Stepwise mutation of a minibinder against a vitamin B12 dependent methionine synthase

The target was a vitamin B12 dependent methionine synthase from Fundidesulfovibrio, possibly a single domain of it, with the sequence: MQDSLFPRLLRHLRLKPDTPAAAEALPLWDEALALARPTTWREQLPIGDFLREFAPHAAQSRDLARTLVGCTSVVLLAATLGEGVERRAGERFASGRPFAGYVLDRMGSFLVEQAMKELHAGVRSGQATRGGRATRRYSPGYGDFPLEAQAHFLRLAGPALQGLGLTAGFALVPAKTVTAVCGLAD

The starting design was a 66-residue minibinder with the sequence: MLKFDFNPEEFKGFDKEGLREIIAELREALRNGRFSSDKYYEAYEELLEFFEYVLAERNQEEDDDR

The two are predicted to dock like this:
């Protein structure tokens, strides 16, 4: 399945598929796949528990409230690739090879988003089996949902996702880590 | 003036519209400041300058072909 993703990756990179540059991306893709350590986490909370765990940030967000209209619970989602791809990209930048560094960095972002999309698809499929629906994903740092809410994800997911951290600016560590919520309606 | 030794041939796989989109994305990333390290931020700054250079070269090539 991951090998069939390469054409979509090239579109993500904005690289034309029939060029030497696209051909040079292929060994970098193999490298990224070998280094990635995808891990996901999810936790479902009743709406009241979610608002309490994410206070004050969830209650402040009107955009999040609109996303959750009609929902009785929230699913917390996280995915991480570990640090391997981002460290390799950094090594390429440090050795004066910015094309390889950029491509590897973008491959890491693509892979972690694929992991999150698959995680969310599983949540949607599971809820559909119960006759309900799941909303789209919504993440800290988008709209009026504060980036500071990442601290709540770290607290709740940390026991399950070893090695997660935050910078002083609330960027997740490792850098190829994403978080989101989605609502569940019956 | 750039810290990296850029080779334009490595970037031949991008068309002008793709370059514009990458430039916009790099500008947005730098504006938001969500980098895990200063090294990554600096690399993005250098990449933005280089992609802008590559786009300018593509525009000049088209003008010269007229």
């Amino acid at each position: 399945m991951q090998d069939s993703l390469f054409p979509r990756l090239l579109r993500h990179l904005r690289l034309k598929p029939d060029t030497p540059a696209a051909a040079e991306a292929l060994p970098l893709w193999d490298e990224a796949l070998a280094l990635a350590r995808p891990t996901t986490w999810r936790e479902q909370l009743p709406i009241g528990d979610f608002l309490r765990e994410f206070a004050p940030h969830a209650a402040q967000s009107r955009d999040l409230a609109r996303t959750l209209v009609g929902c009785t619970s929230v699913v917390l989602l996280a995915a991480t690739l570990g640090e391997g791809v981002e460290r390799r990209a950094g090594e390429r930048f440090a050795s004066g090879r910015p094309f390889a560094g950029y491509v590897l960095d973008r491959m890491g972002s693509f892979l972690v988003e694929q992991a999150m999309k698959e995680l969310h698809a599983g949540v949607r499929s599971g809820q559909a089996t119960r006759g309900g629906r799941a909303t789209r994903r919504y993440s800290p740092g988008y709209g009026d949902f504060p980036l500071e809410a990442q601290a709540h994800f770290l607290r709740l997911a940390g026991p399950a996702l070893q090695g997660l951290g935050l910078t002083a600016g609330f960027a997740l560590v490792p850098a190829k880590t994403v978080t989101a919520v989605c609502g569940l309606a019956d | 003036m750039l810290k990296f030794d850029f080779n334009p041939e490595e970037f031949k796989g991008f068309d002008k519209e793709g370059l514009r989109e990458i430039i916009a994305e790099l500008r947005e990333a730098l504006r938001n400041g969500r980098f895990s390290s200063d090294k990554y931020y600096e690399a993005y700054e250098e990449l933005l300058e280089f992609f802008e250079y590559v786009l300018a070269e593509r525009n000049q090539e088209e003008d010269d072909d007229r």

All structures and outcomes described here were computed, and no affinity was measured.

The first step made F51W in the binder's third helix, and on its own this mutation was predicted to disfavor binding. F51 had packed against target Y102, and the tryptophan did the same, while binder E25 gained a salt bridge to target R106. These contacts did not explain the decline, although the larger ring may have fitted less comfortably. The starting design remained the incumbent, the best design so far.

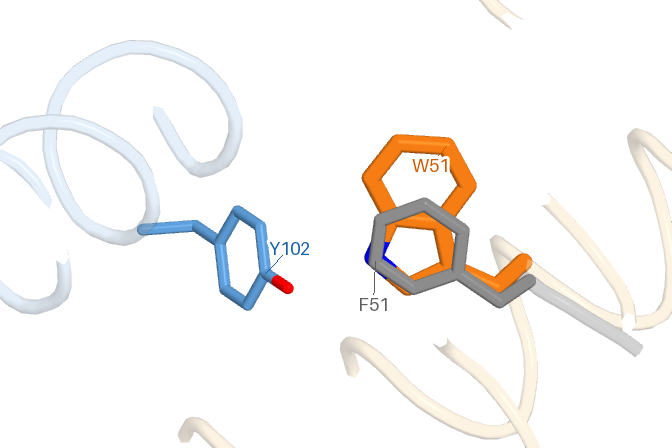
F51W beside target Y102, with the old side chain in gray, the new one in orange and target residues in blue. Throughout, dashed lines are the polar contacts of just the one model drawn; the text goes by what most predictions agree on, which may be fewer bonds.

Once F14S was made, in the loop before the second helix, the binder was expected to grip the target far more loosely than the incumbent did. F14 had lain against target R14, L15 and F99, whereas the serine variant could not be placed on the target with confidence. A small polar side chain cannot cover the same nonpolar surface, which suggested that the ring was an anchor. The mutation was dropped.

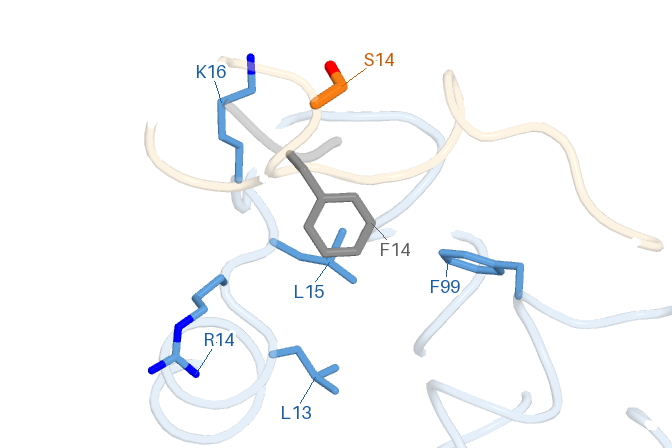
F14S, overlaid on the earlier design's pose, with target L13, R14, L15, K16 and F99.

Y44R, in the third helix, rendered the binder less potent in the prediction and was not kept. The tyrosine had both packed against target D105 and formed a hydrogen bond with it. Arginine replaced these with a salt bridge to the same residue, and the bridge from binder E25 to target R106 reappeared. Pairing the charges was apparently a poor substitute for a rigid ring bearing a hydroxyl.

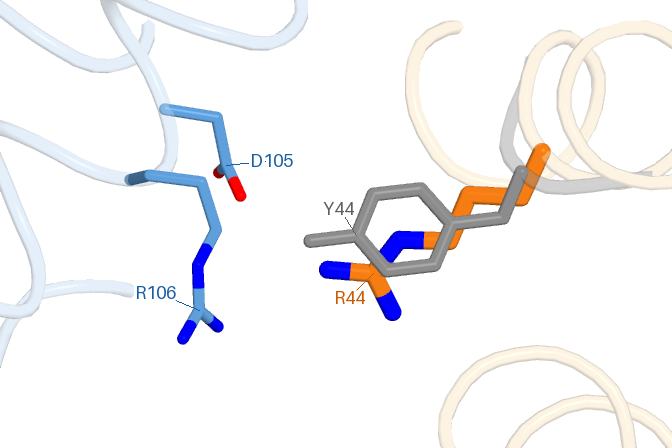
Y44R with target D105 and R106.

Predicted binding held with L47Q, also in the third helix. Leucine had touched target F93 and Y102, and glutamine retained only F93. Elsewhere, binder D5 and K12 gained backbone hydrogen bonds with target G96 and K16, respectively, and binder F14 reached target Y102. Binder F6 left target P98, however, and binder Y40 lost its hydrogen bond to target E86 and its packing on D105. Gains and losses may have canceled, and the incumbent stood.

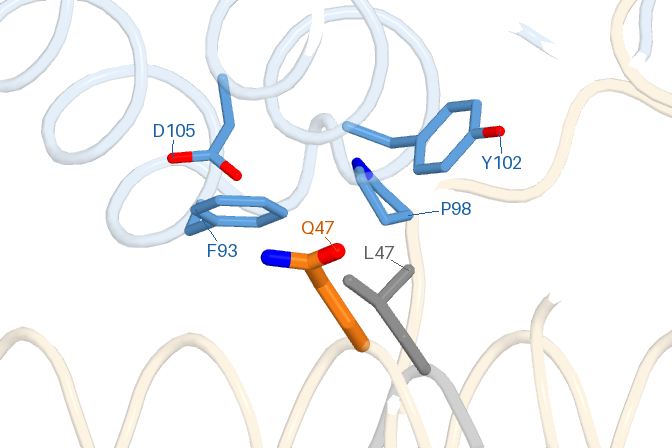
L47Q with target F93, P98, Y102 and D105.

Computed binding strength for G18Y, in the second helix, seemed lower than for the incumbent. The glycine had only grazed target R14, while tyrosine packed on target L13 and R14 and formed a hydrogen bond to the L13 backbone. In exchange, binder F14 and E21 stopped packing on R14, and binder G13 lost its backbone hydrogen bond to target K16. The added bulk probably displaced better contacts than it made, and the glycine stayed.

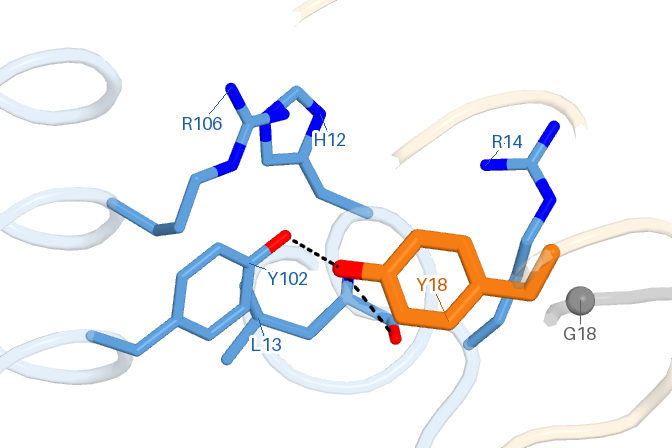
G18Y with target H12, L13, R14, Y102 and R106.

Taken alone, the loop mutation F14Y appeared to disfavor binding in the model and was set aside. Tyrosine kept the contacts with target R14, L15 and F99, and binder E25 again paired with target R106. The new hydroxyl had no evident hydrogen-bonding partner and may have been costly to shield from water. Together with the serine result, this pointed to a site suited to a large, wholly nonpolar side chain.

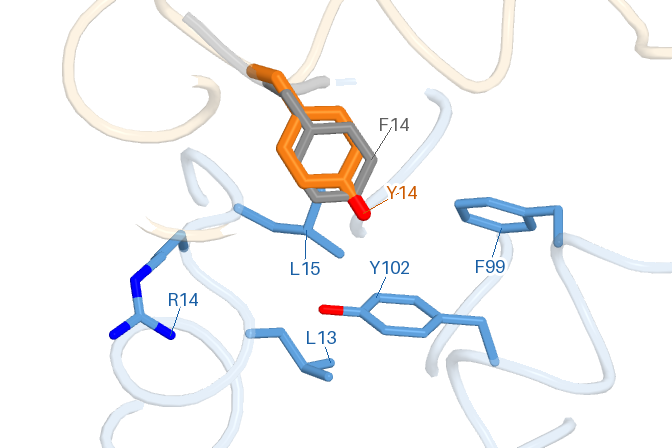
F14Y with target L13, R14, L15, F99 and Y102.

With L26H in its second helix, the binder was predicted to hold the target more loosely than the incumbent. Leucine had been at the edge of contact with target Y102, and histidine packed against it. Binder F14 also met Y102 but came away from target R14, while the E25 bridge to target R106 formed. The shift at F14, or a polar ring among hydrophobic neighbors, may have outweighed the gains. Leucine was retained.

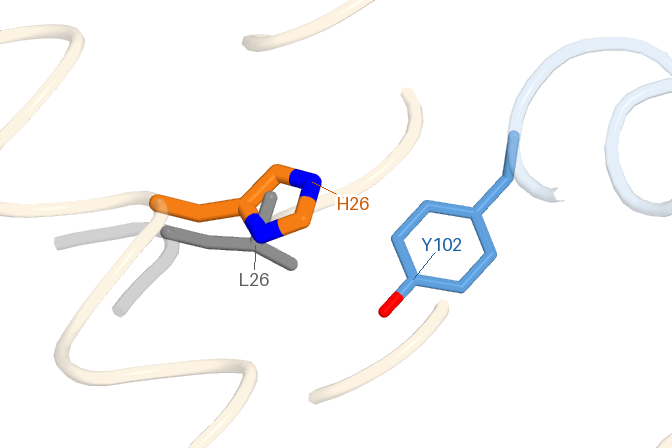
L26H beside target Y102.

E10F, in the first helix, left the modelled binder neither more nor less potent. The glutamate had rested on target F99, whereas phenylalanine lay against target P20, A21 and E24. Binder F6 picked up F99, binder L26 reached target Y102, and the E25 bridge formed, but binder Y44 and L47 lost their packing on target D105 and F93, respectively. Contact seemed to have been redistributed without net benefit, and the incumbent was unchanged.

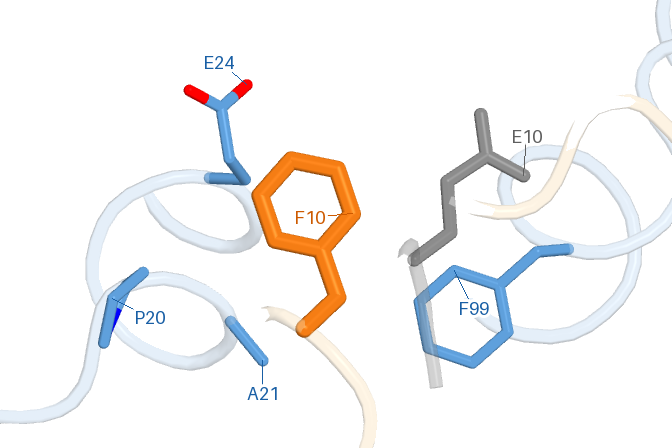
E10F with target P20, A21, E24 and F99.

Predicted binding worsened with Y44I, which was discarded. Isoleucine packed on target F93 but gave up the tyrosine's hydrogen bond and packing with target D105. Although the E25 bridge appeared, binder R34 left target L147 and binder Y40 lost its bond to the target E86 backbone. Neither a charged nor an aliphatic replacement had matched tyrosine, suggesting that this third-helix position benefited from a ring and a hydrogen-bond donor together.

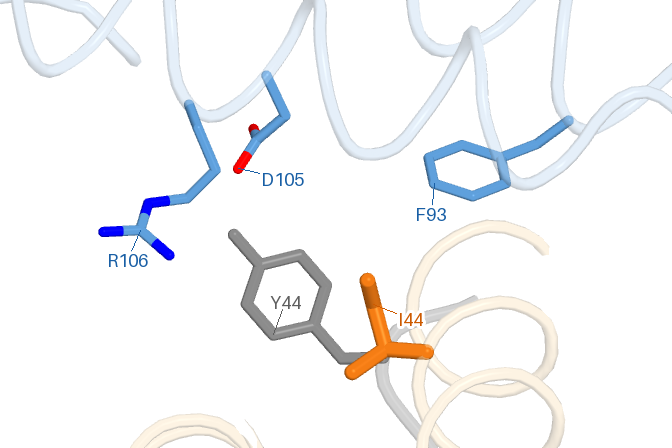
Y44I with target F93, D105 and R106.

The I22E variant, altered in the second helix, seemed weaker than the incumbent in computed binding and was not pursued. Isoleucine had packed on target R14. Glutamate instead packed on and hydrogen-bonded to target Y102 and formed a salt bridge with R106. Binder F11 and F14 also reached Y102, but F14 lost target F99, binder G13 lost its bond to target K16, and binder E25 lost its bridge to R14. The new polar contacts apparently came at the expense of the fit along the target's R14–K16 loop.

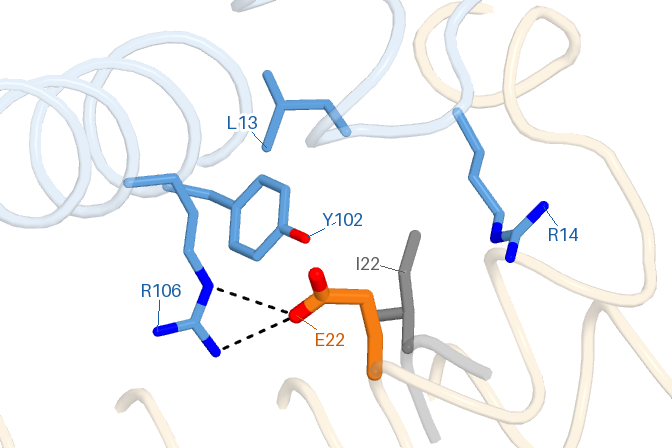
I22E with target L13, R14, Y102 and R106.

On its own, Y40F in the third helix was predicted to favor binding. Tyrosine had formed hydrogen bonds to target D105 and the backbone of E86, besides packing on D105. Phenylalanine surrendered those bonds but lay against target A89, G90 and F93 as well as D105, and binder Y44 shifted its packing from D105 to F93. Removing the hydroxyl plausibly let the ring settle on the target helix, where small side chains leave an accessible, largely nonpolar surface. This variant became the incumbent.

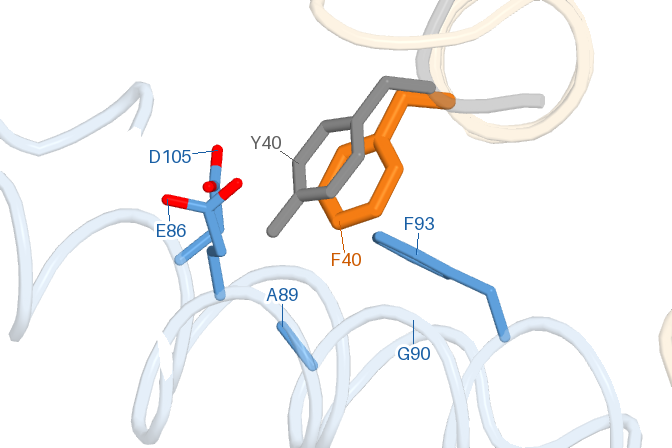
Y40F with target E86, A89, G90, F93 and D105.

Once the loop mutation G13A was added, the binder was expected to grip less tightly than the new incumbent. The glycine backbone had formed a hydrogen bond with that of target K16, and alanine exchanged this for packing on target T19. Glycine can adopt backbone angles that other residues resist, so even a methyl group may have pulled the loop out of position. The mutation was not carried forward.

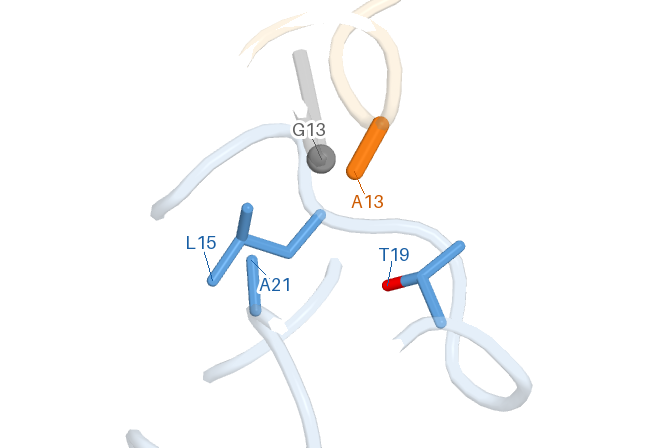
G13A with target L15, T19 and A21.

K39L, in the third helix, rendered the binder more potent in the prediction. Lysine had made no lasting contact with the target, whereas leucine packed on target G90, F93 and A94. It probably helped by extending the hydrophobic patch begun by binder F40, and no contact elsewhere was lost. The design carrying both Y40F and K39L became the incumbent.

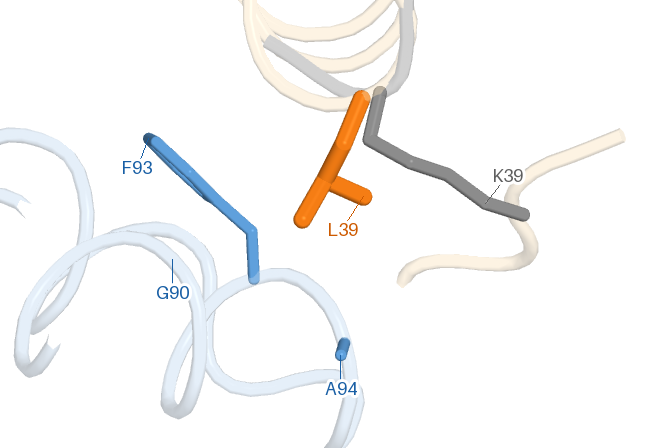
K39L with target G90, F93 and A94.

Modelled binding worsened with E10K in the first helix, and the incumbent stood. The glutamate had packed on target F99 while lying near the like charge of target E24. Lysine kept F99, packed on E24 and formed a salt bridge with it. The contacts did not account for the result, which showed that turning an apparent repulsion into an ion pair need not improve a design.

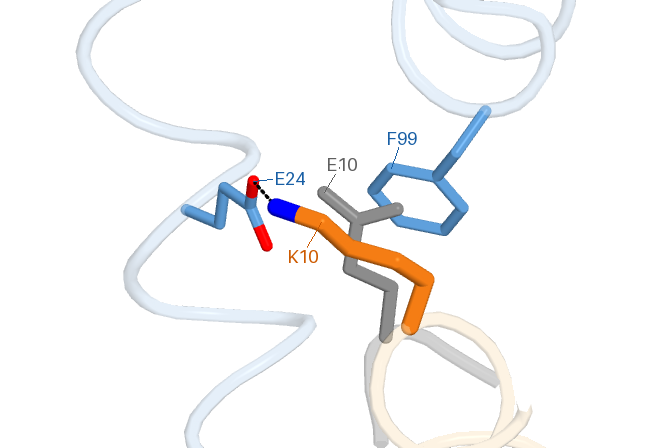
E10K with target E24 and F99.

E10F was then tried on this incumbent, and its predicted binding strength seemed lower. Phenylalanine removed the charge near target E24 and packed on target A21, E24 and F99. Binder F6 and F51 also gained F99, but binder F4 and L47 both lost target F93. The mutation had been neutral earlier, so its effect depended on the surrounding design, perhaps because more of the interface now relied on a close fit around F93. Glutamate was kept.

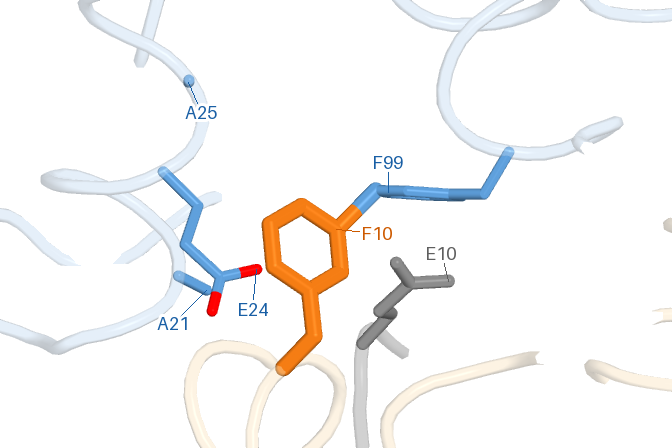
E10F with target A21, E24, A25 and F99.

Taken by itself, F4V in the binder's N-terminal loop appeared to disfavor binding in the model. Phenylalanine had spanned target F93, G96 and P98, while valine reached only P98. The shorter side chain presumably left part of this surface uncovered, and the mutation was dropped.

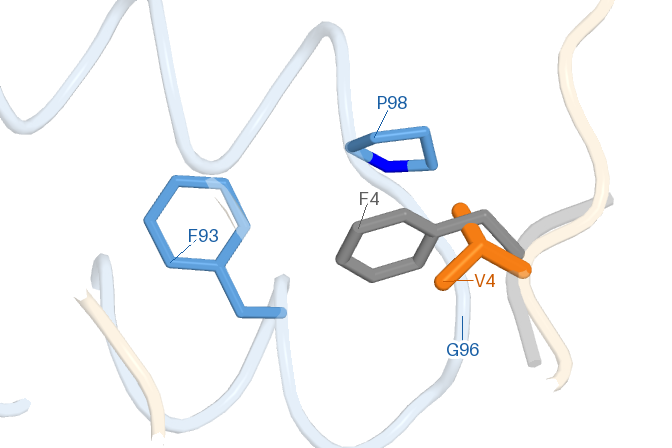
F4V with target F93, G96 and P98.

With R34K, in the loop before the third helix, the binder was expected to grip about as tightly as the incumbent. Arginine had packed on target L147, which lysine only brushed. That contact therefore seemed to contribute little, and the incumbent was retained.

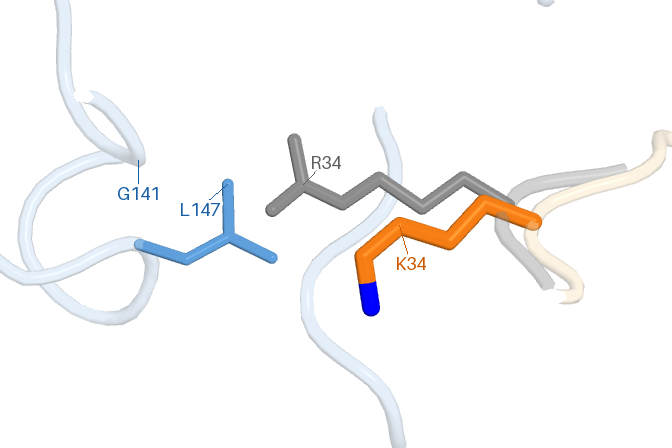
R34K with target G141 and L147.

The best design overall carried K39L and Y40F. It had a confidently modelled interface and was predicted to bind far better than the starting design. Its sequence was: MLKFDFNPEEFKGFDKEGLREIIAELREALRNGRFSSDLFYEAYEELLEFFEYVLAERNQEEDDDR

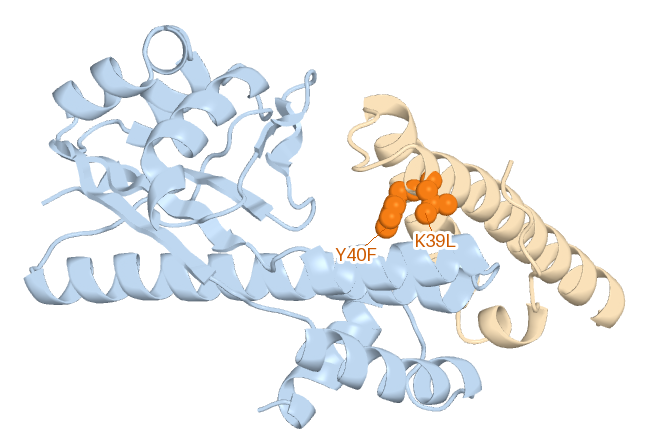
The final complex, with the target in pale blue, the binder in pale orange and the side chains that differ from the start as orange spheres.

Overall, the predictions favored hydrophobic coverage of target F93 and the small residues around it, A89, G90 and A94. Leucine at binder position 39 and phenylalanine at 40 supplied this, alongside A43 and L47, while a large ring at position 4 extended the cover to target P98. Tyrosine was preferred at binder position 44, where it could pack on target F93 and Y102 while hydrogen-bonding to D105, and phenylalanine was preferred to tryptophan at 51. Along the target's R14–K16 loop and F99, the predictions favored phenylalanine at binder position 14, glycine at 13 and 18, and isoleucine at 22. Binder E21 and E25 formed salt bridges with target R14, although neither was mutated to test its importance.

The changes to avoid, according to the same predictions, were shrinking the aromatic anchors, adding a hydroxyl at binder position 14 or retaining one at 40, crowding the glycines, and placing polar side chains at 22 or 26. Positions 34 and 47 tolerated the substitutions tried. New salt bridges were an unreliable guide: those introduced at positions 10, 22 and 44 all accompanied weaker predicted binding, and the bridge from binder E25 to target R106 occurred in poorer variants as well as in the final design.